Designing a minibinder against Rpo4

How can one small protein satisfy an exposed backbone edge, a greasy helical surface and a scattering of opposite charges all at once? That is the problem posed by this site on Rpo4, a subunit of the DNA-directed RNA polymerase of Thermoplasmata. Every structure and binding effect described here is computed, and none is measured.

The target sequence: MSERYVSLAEVRDLLTAEGEKRELLVTQKASRDHAQAVCALSVEDAEALAKEVKVSPDITDAVAYKIADLLPQYPEDIRAILAKERLNLEPAKVEQIIQIVGKYI

The starting binder, 69 residues long: GEEAEEELEEIAEEIAEKAAEDFAKDNDATAKEVYLKILPLSDGSAILIYYIEDSNGNTAYLNSRVEPQ

This is the structural model for those sequences.
């Protein structure tokens, strides 16, 4: 078994494709409907965004995917994702992430 | 079957615990809670959706795909 993080966009696409093959279970339908309602990006764009927002070694893959899923537009949103003051990212790096996310909105 | 479902659940729980431990370590915390949803797909893979909380109250909502090799 191998595992990897996936964006919500990929969850959307995987569950959409599954629903074309067979009747989804209630939990699968709920997850598909949520992902379809919330996520606007293609899988390709979500993956590119996750890669681009790794502007510091302090930004882990988990954080990068959370940014790609949430599309934060304001410094306070970024800082909430980075878990308070503990992950002190320079204001310039926070602004850089906002600019990067802005390219995909 | 039932044995295959148990094996997937055990693997998924291990993956989620590892992710929670890694997340908590990055926050200088210990893992406190993980909630896991397993969504099997017809191709033999599964989507894992999990919510993680650490001892400092930090949270993450993450998605993984698990594939047979």
């Amino acid at each position: 078994m191998s595992e990897r993080y996936v964006s919500l966009a990929e969850v959307r696409d995987l569950l959409t494709a599954e629903g074309e093959k067979r009747e989804l279970l209630v939990t699968q339908k709920a997850s598909r409907d949520h992902a379809q309602a919330v996520c606007a990006l293609s899988v390709e764009d979500a993956e590119a965004l996750a890669k681009e927002v790794k502007v510091s070694p302090d930004i882990t893959d988990a954080v990068a995917y959370k940014i790609a899923d949430l599309l934060p537009q304001y410094p306070e949103d970024i800082r909430a994702i980075l878990a308070k003051e503990r992950l002190n990212l320079e204001p310039a790096k926070v602004e850089q992430i906002i600019q990067i996310v802005g390219k995909y909105i | 079957g039932e044995e295959a479902e148990e094996e997937l659940e055990e693997i998924a729980e291990e993956i989620a615990e590892k992710a929670a431990e890694d997340f908590a370590k990055d926050n200088d915390a210990t893992a406190k809670e993980v909630y896991l949803k397993i969504l099997p797909l017809s191709d033999g893979s599964a989507i894992l959706i999990y919510y993680i909380e650490d001892s400092n109250g930090n949270t993450a909502y993450l998605n993984s795909r698990v594939e047979p090799q």

The binder lays its third strand alongside the target's N-terminal strand, while its first two strands meet the target's helices and its own helix touches both ends of the target chain. Residues belong to the binder unless marked as the target's. Each variant is built on, and compared with, the incumbent, meaning the best design so far.

1. What do L8D, D28E and S64F do together? The predicted effect is negative, and the starting design stays. Helix residue L8 originally rests against target M1, loop residue D28 has no steady partner, and S64 grazes target R4, Y5 and V6. The variant cannot be placed on the target with confidence, so its contacts are unknown. A charge replacing a nonpolar contact and a bulky ring on the pairing strand are both plausible causes.

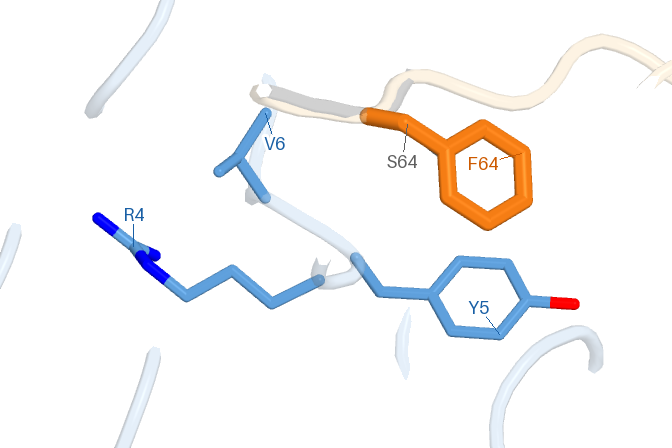
S64F beside target R4, Y5 and V6, with the old side chain gray, the new one orange and target residues blue. Here and below, any dashes link polar atoms that lie close in one sampled model; the description keeps to bonds found in a majority of the models.

2. How does the binder respond to L62G, V66I and Q69N? Predicted binding is essentially unchanged, and the incumbent remains. Glycine gives up the contacts of L62 with target Y5 and A62, while I66 touches target M1 and E3 just as valine does. At the tail, N69 adds a hydrogen bond to the backbone of target M1. Loss and gain may cancel.

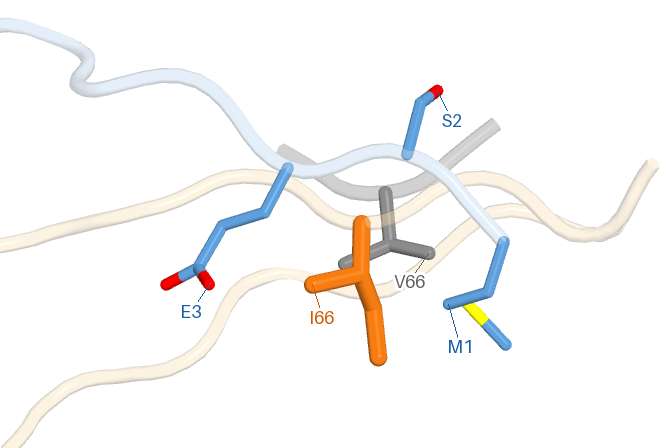
V66I near target M1, S2 and E3.

3. What comes of D26R, S55D, R65L and V66I? This set is predicted to strengthen binding and becomes the incumbent. Helix position 26, previously without a steady partner, now forms a salt bridge with target E85. On the third strand, L65 keeps the backbone bond to target R4 and the contact with target L14, but no longer holds a positive charge beside that arginine. D55 has no steady contact and I66 keeps the old ones, so better charge matching is the likeliest explanation.

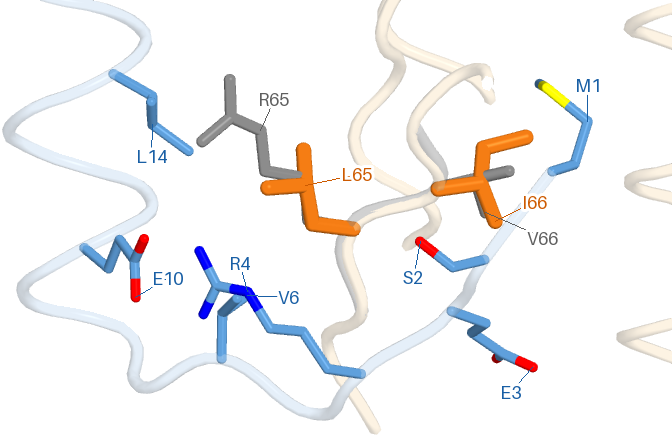
R65L and V66I with target M1, S2, E3, R4, V6, E10 and L14.

4. Where do I38L, A60D and Q69N lead? They are expected to enhance affinity, and all are carried forward. A60 only brushes target E85, whereas D60 forms a salt bridge with target K66 and lies against target K84. N69 again bonds to the backbone of target M1, and position 38 stays out of contact. Backbone hydrogen bonds also appear from R26 to target R86 and from T59 to target K84. These polar links apparently outweigh a few losses, including the bond between K37 and target S31.

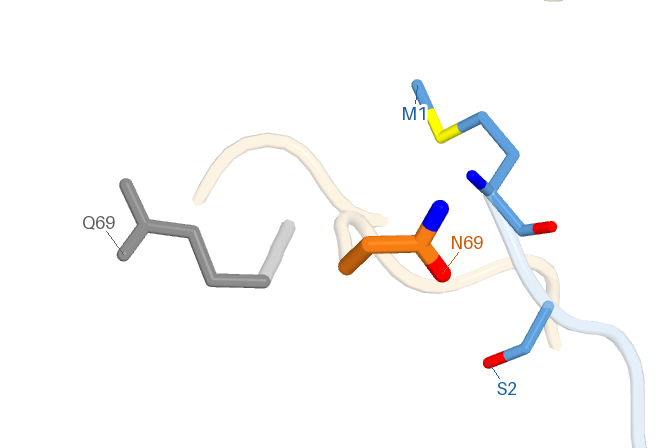
Q69N next to target M1 and S2.

5. What happens with I15A, K37R and I47V? The variant is far less likely to bind, by the model, and is dropped. On the helix, A15 largely lets go of target E3. On the second strand, V47 still touches target V11 and L14 but no longer reaches target L15. R37 gains contact with target T27 and a hydrogen bond to target S31, which seems poor compensation for trimming two isoleucines.

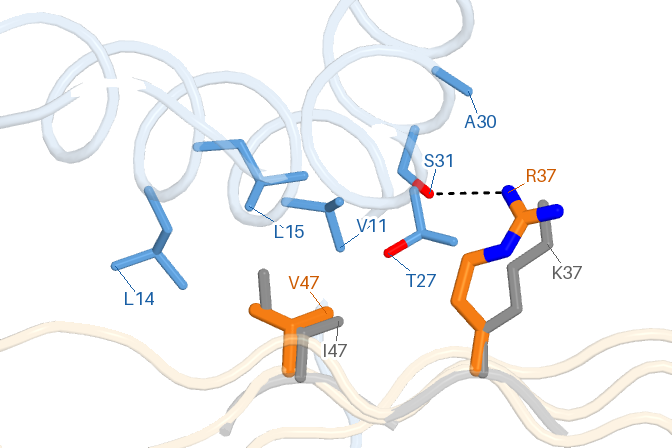
I47V and K37R among target V11, L14, L15, T27, A30 and S31.

6. How do L41A, N63F and E67W fare? The combination is computed to be strongly unfavorable, so the incumbent stands. A41 loses the leucine's hold on target L14 and only grazes target E18. F63 and W67 lean on target Y5 and E3 respectively, but the backbone bonds to target V6 and S2 vanish, along with the salt bridge from E67 to target R4. The binder shifts position, suggesting that ring contacts cannot replace the strand pairing.

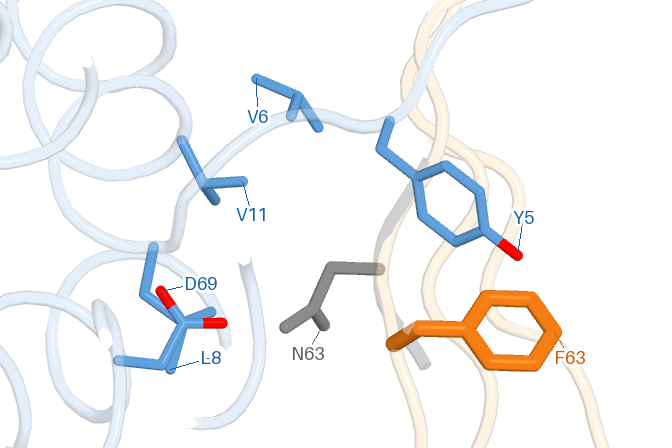
N63F with target Y5, V6, L8, V11 and D69.

7. What follows from A4E, I11A, R26D and N69Q? The predicted effect is strongly negative, and none is kept. D26 retains the backbone bond to target R86 but sets a negative charge near target E85, where arginine offers a positive one. Q69 loses the hydrogen bond to target M1, and the salt bridge between E67 and target R4 also goes. A11 still touches target M1, and E4 has no steady partner. Charge repulsion probably contributes, though it is not tested alone.

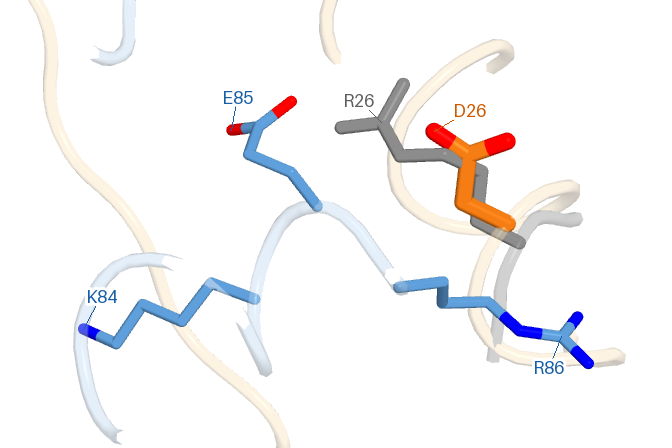
R26D facing target K84, E85 and R86.

8. What about N63Y and L65Y on the third strand? The pair is predicted to weaken binding and is set aside. Both tyrosines keep their backbone bonds and add contacts, Y63 with target L8 and V11, and Y65 with target V6. Farther along, however, E67 loses its salt bridge to target R4 and N69 its bond to target M1. The rings may be accommodated at the expense of the strand's far end.

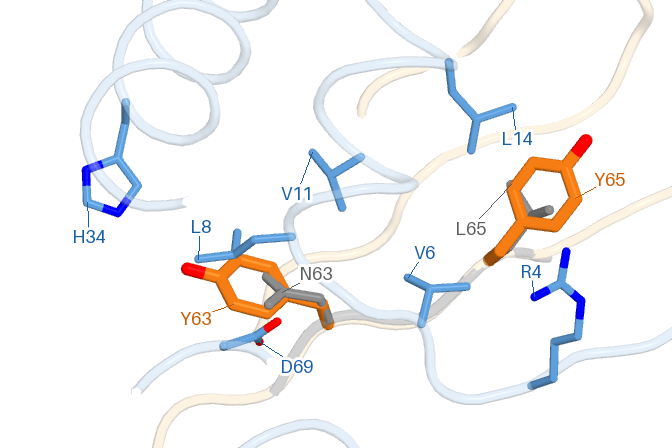
L65Y and N63Y amid target R4, V6, L8, V11, L14, H34 and D69.

9. What is the result of G1S, Y35R and S64V? The predicted effect is positive, making this the new incumbent. Positions 1 and 35 have no steady target contact before or after. V64 gives up serine's hydrogen bond to target E3 but nestles against both that residue and target Y5. Valine also suits a strand, so it is the natural candidate, although the other mutations could act through the binder's fold.

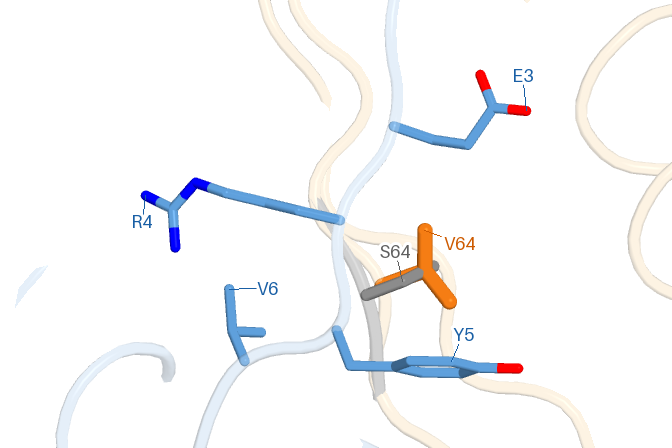
S64V alongside target E3, R4, Y5 and V6.

10. How do R26K, V64I and L65F compare? They are expected to reduce affinity sharply and are not adopted. K26 keeps the salt bridge to target E85 but loses the hydrogen bonds to target K84 and R86, hinting that arginine supplies more than charge. I64 adds contact with target R4, and F65 with target V6. Yet D60 slips off target K84, and the salt bridge from E67 disappears, as it does when tyrosine occupies position 65.

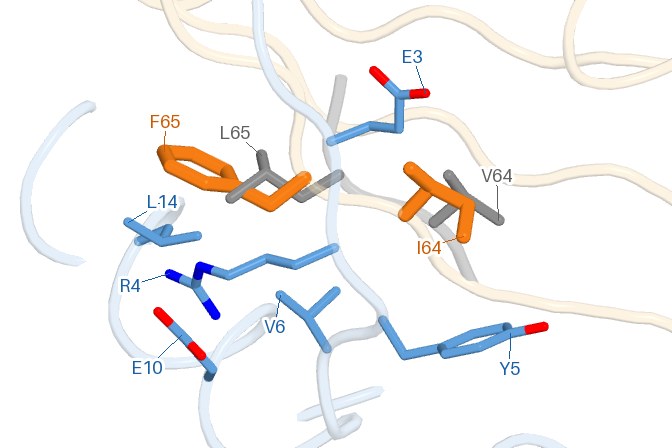
L65F and V64I with target E3, R4, Y5, V6, E10 and L14.

11. What does the model make of E7F, R26G and Y50R? It predicts much weaker binding, leaving the incumbent in place. F7 settles against target M1, which glutamate only skims, while R50 loses the tyrosine's faint contact with target Y5. G26 keeps the backbone bond to target R86 but has nothing to offer target K84 or E85, and T59 and D60 also release target K84. Losing this cluster probably matters, and glycine may loosen the helix too.

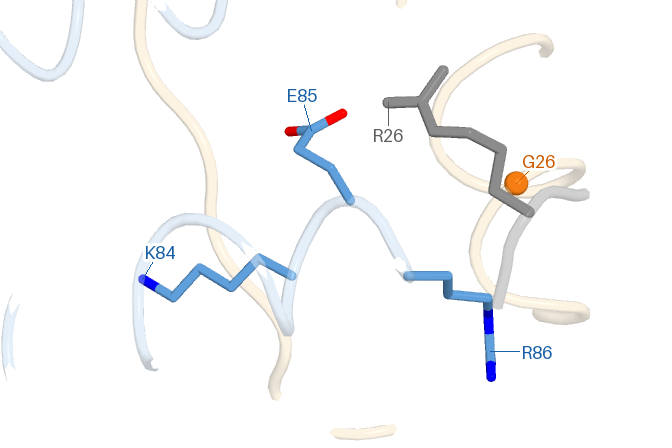
R26G opposite target K84, E85 and R86.

12. What changes with I11V, I15P and V64A? The computed effect is very unfavorable, and the variant is discarded. V11 still meets target M1, but P15 nearly loses target E3 and A64 no longer reaches target Y5. Proline also lacks the backbone NH that a helix needs, so the damage may extend to the fold. A new hydrogen bond from Y50 to target E3 does not offset it.

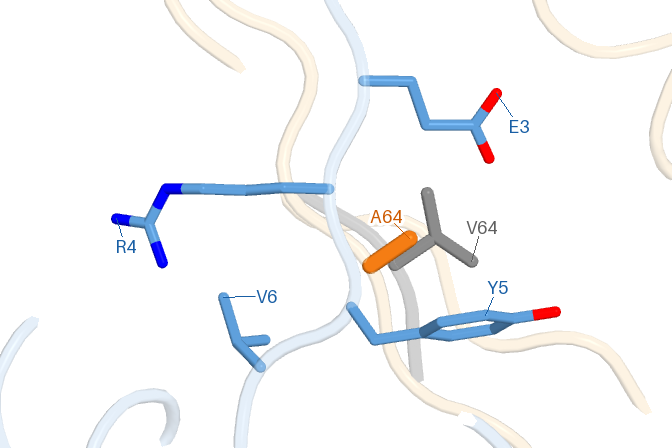
V64A beside target E3, R4, Y5 and V6.

13. And what of N27M with I49L? This variant is more likely to bind, by the model, and takes over as incumbent. M27 trades a hydrogen bond to target R86 for packing against target K84 and R86, whose long hydrocarbon stems can suit a flexible nonpolar partner. L49 only lightly touches target V11 and S31. N63 also gains contact with target V6 and L8, plus a further hydrogen bond to the backbone of target V6, so the benefit may be spread across the site.

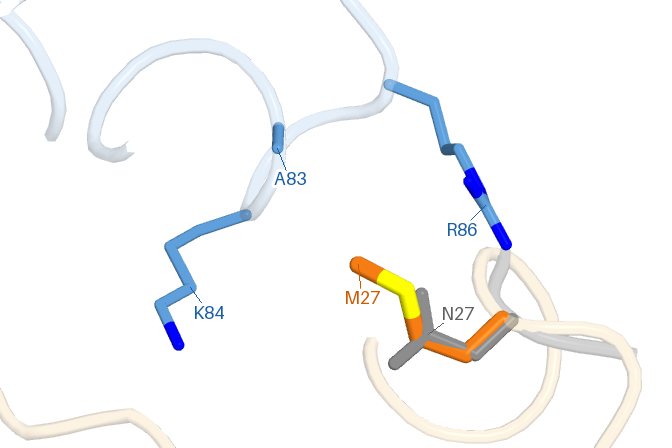
N27M near target A83, K84 and R86.

14. What effect do L39I, D60N, N63G and V64A have? They are predicted to weaken binding greatly, and the incumbent holds. I39 loses target T27, neutral N60 cannot form the salt bridge to target K66, and A64 again loses target Y5. G63 keeps the backbone pairing but sheds asparagine's contacts with target V6, L8, V11 and D69. New hydrogen bonds from K37 and P40 do not make up for this, and the blame cannot be assigned to one mutation.

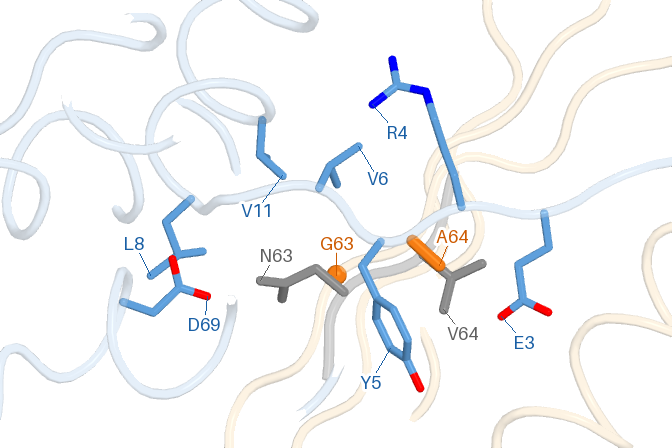
N63G and V64A with target E3, R4, Y5, V6, L8, V11 and D69.

15. What do A4L and E7A bring to the start of the helix? Affinity is expected to fall, so neither is retained. L4 picks up a faint contact with target M1 as position 7 loses one. Elsewhere, M27 leaves target R86, and N63 loses target L8 and its extra bond to target V6. The local contacts do not explain these distant changes.

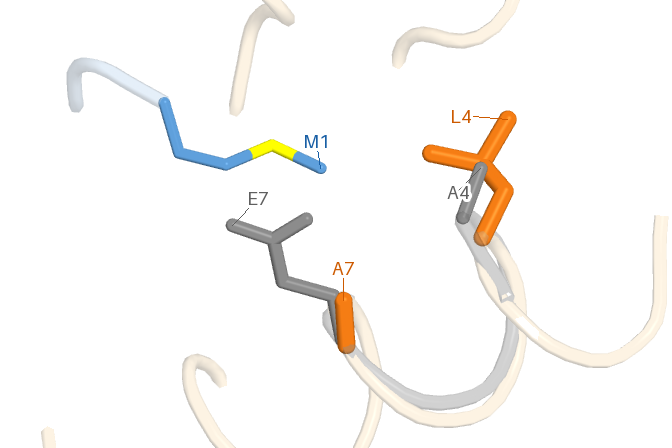
E7A and A4L around target M1.

16. How do A4L and E7A behave when joined by K37N? The predicted effect is negative, and the incumbent is unchanged. L4 and A7 only graze target M1, while N37 drops lysine's slight contact with target S31. N63 suffers the same losses as in the previous variant. This points toward the shared helix mutations, though the mechanism remains unclear.

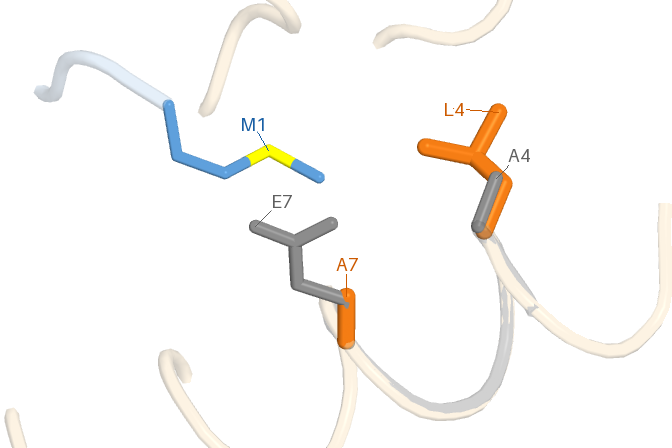
E7A and A4L near target M1, in the variant that also carries K37N.

The best design overall is variant 13, which accumulates the mutations of variants 3, 4 and 9. It is predicted to bind far better than the start, with a confidently modelled interface.

Its sequence: SEEAEEELEEIAEEIAEKAAEDFAKRMDATAKEVRLKLLPLSDGSAILLYYIEDDNGNTDYLNVLIEPN

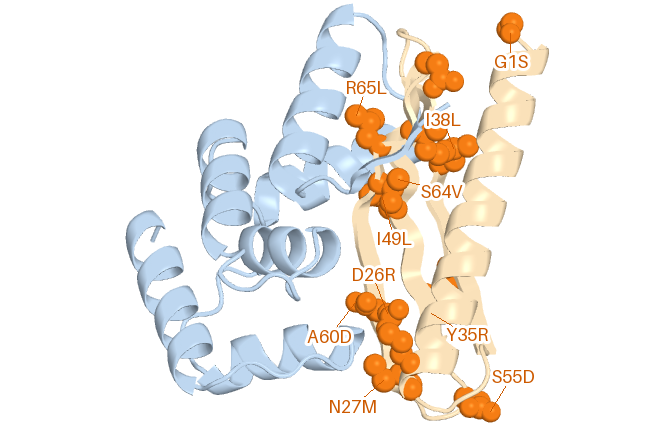
The final complex, with the target pale blue, the binder pale orange and side chains that differ from the start as orange spheres.

So what does this target want? Because mutations come in groups, the preferences at single positions are inferences. The predictions favor a third strand whose backbone pairs with target V6, R4 and S2 through positions 63, 65 and 67. Its side chains are best kept moderate in size: a polar asparagine at 63, valine at 64, leucine at 65, glutamate at 67 facing target R4, and a tail asparagine at 69 bonding to target M1.

Around target K84, E85 and R86, they favor arginine at 26 and methionine at 27, with aspartate at 60 reaching target K66. They also favor keeping the full-sized nonpolar side chains of L39, L41 and I47 against the target's helices, and of L8, I11 and I15 against its N-terminus.

The changes to avoid, by the model, are shrinking those nonpolar residues, putting aromatic rings at positions 63 to 65 or 67, replacing R26, placing like charges opposite target R4 or E85, and inserting proline into the helix. Extra packing tends to accompany weaker predicted binding when the hydrogen bonds and salt bridges along the paired strand are lost with it.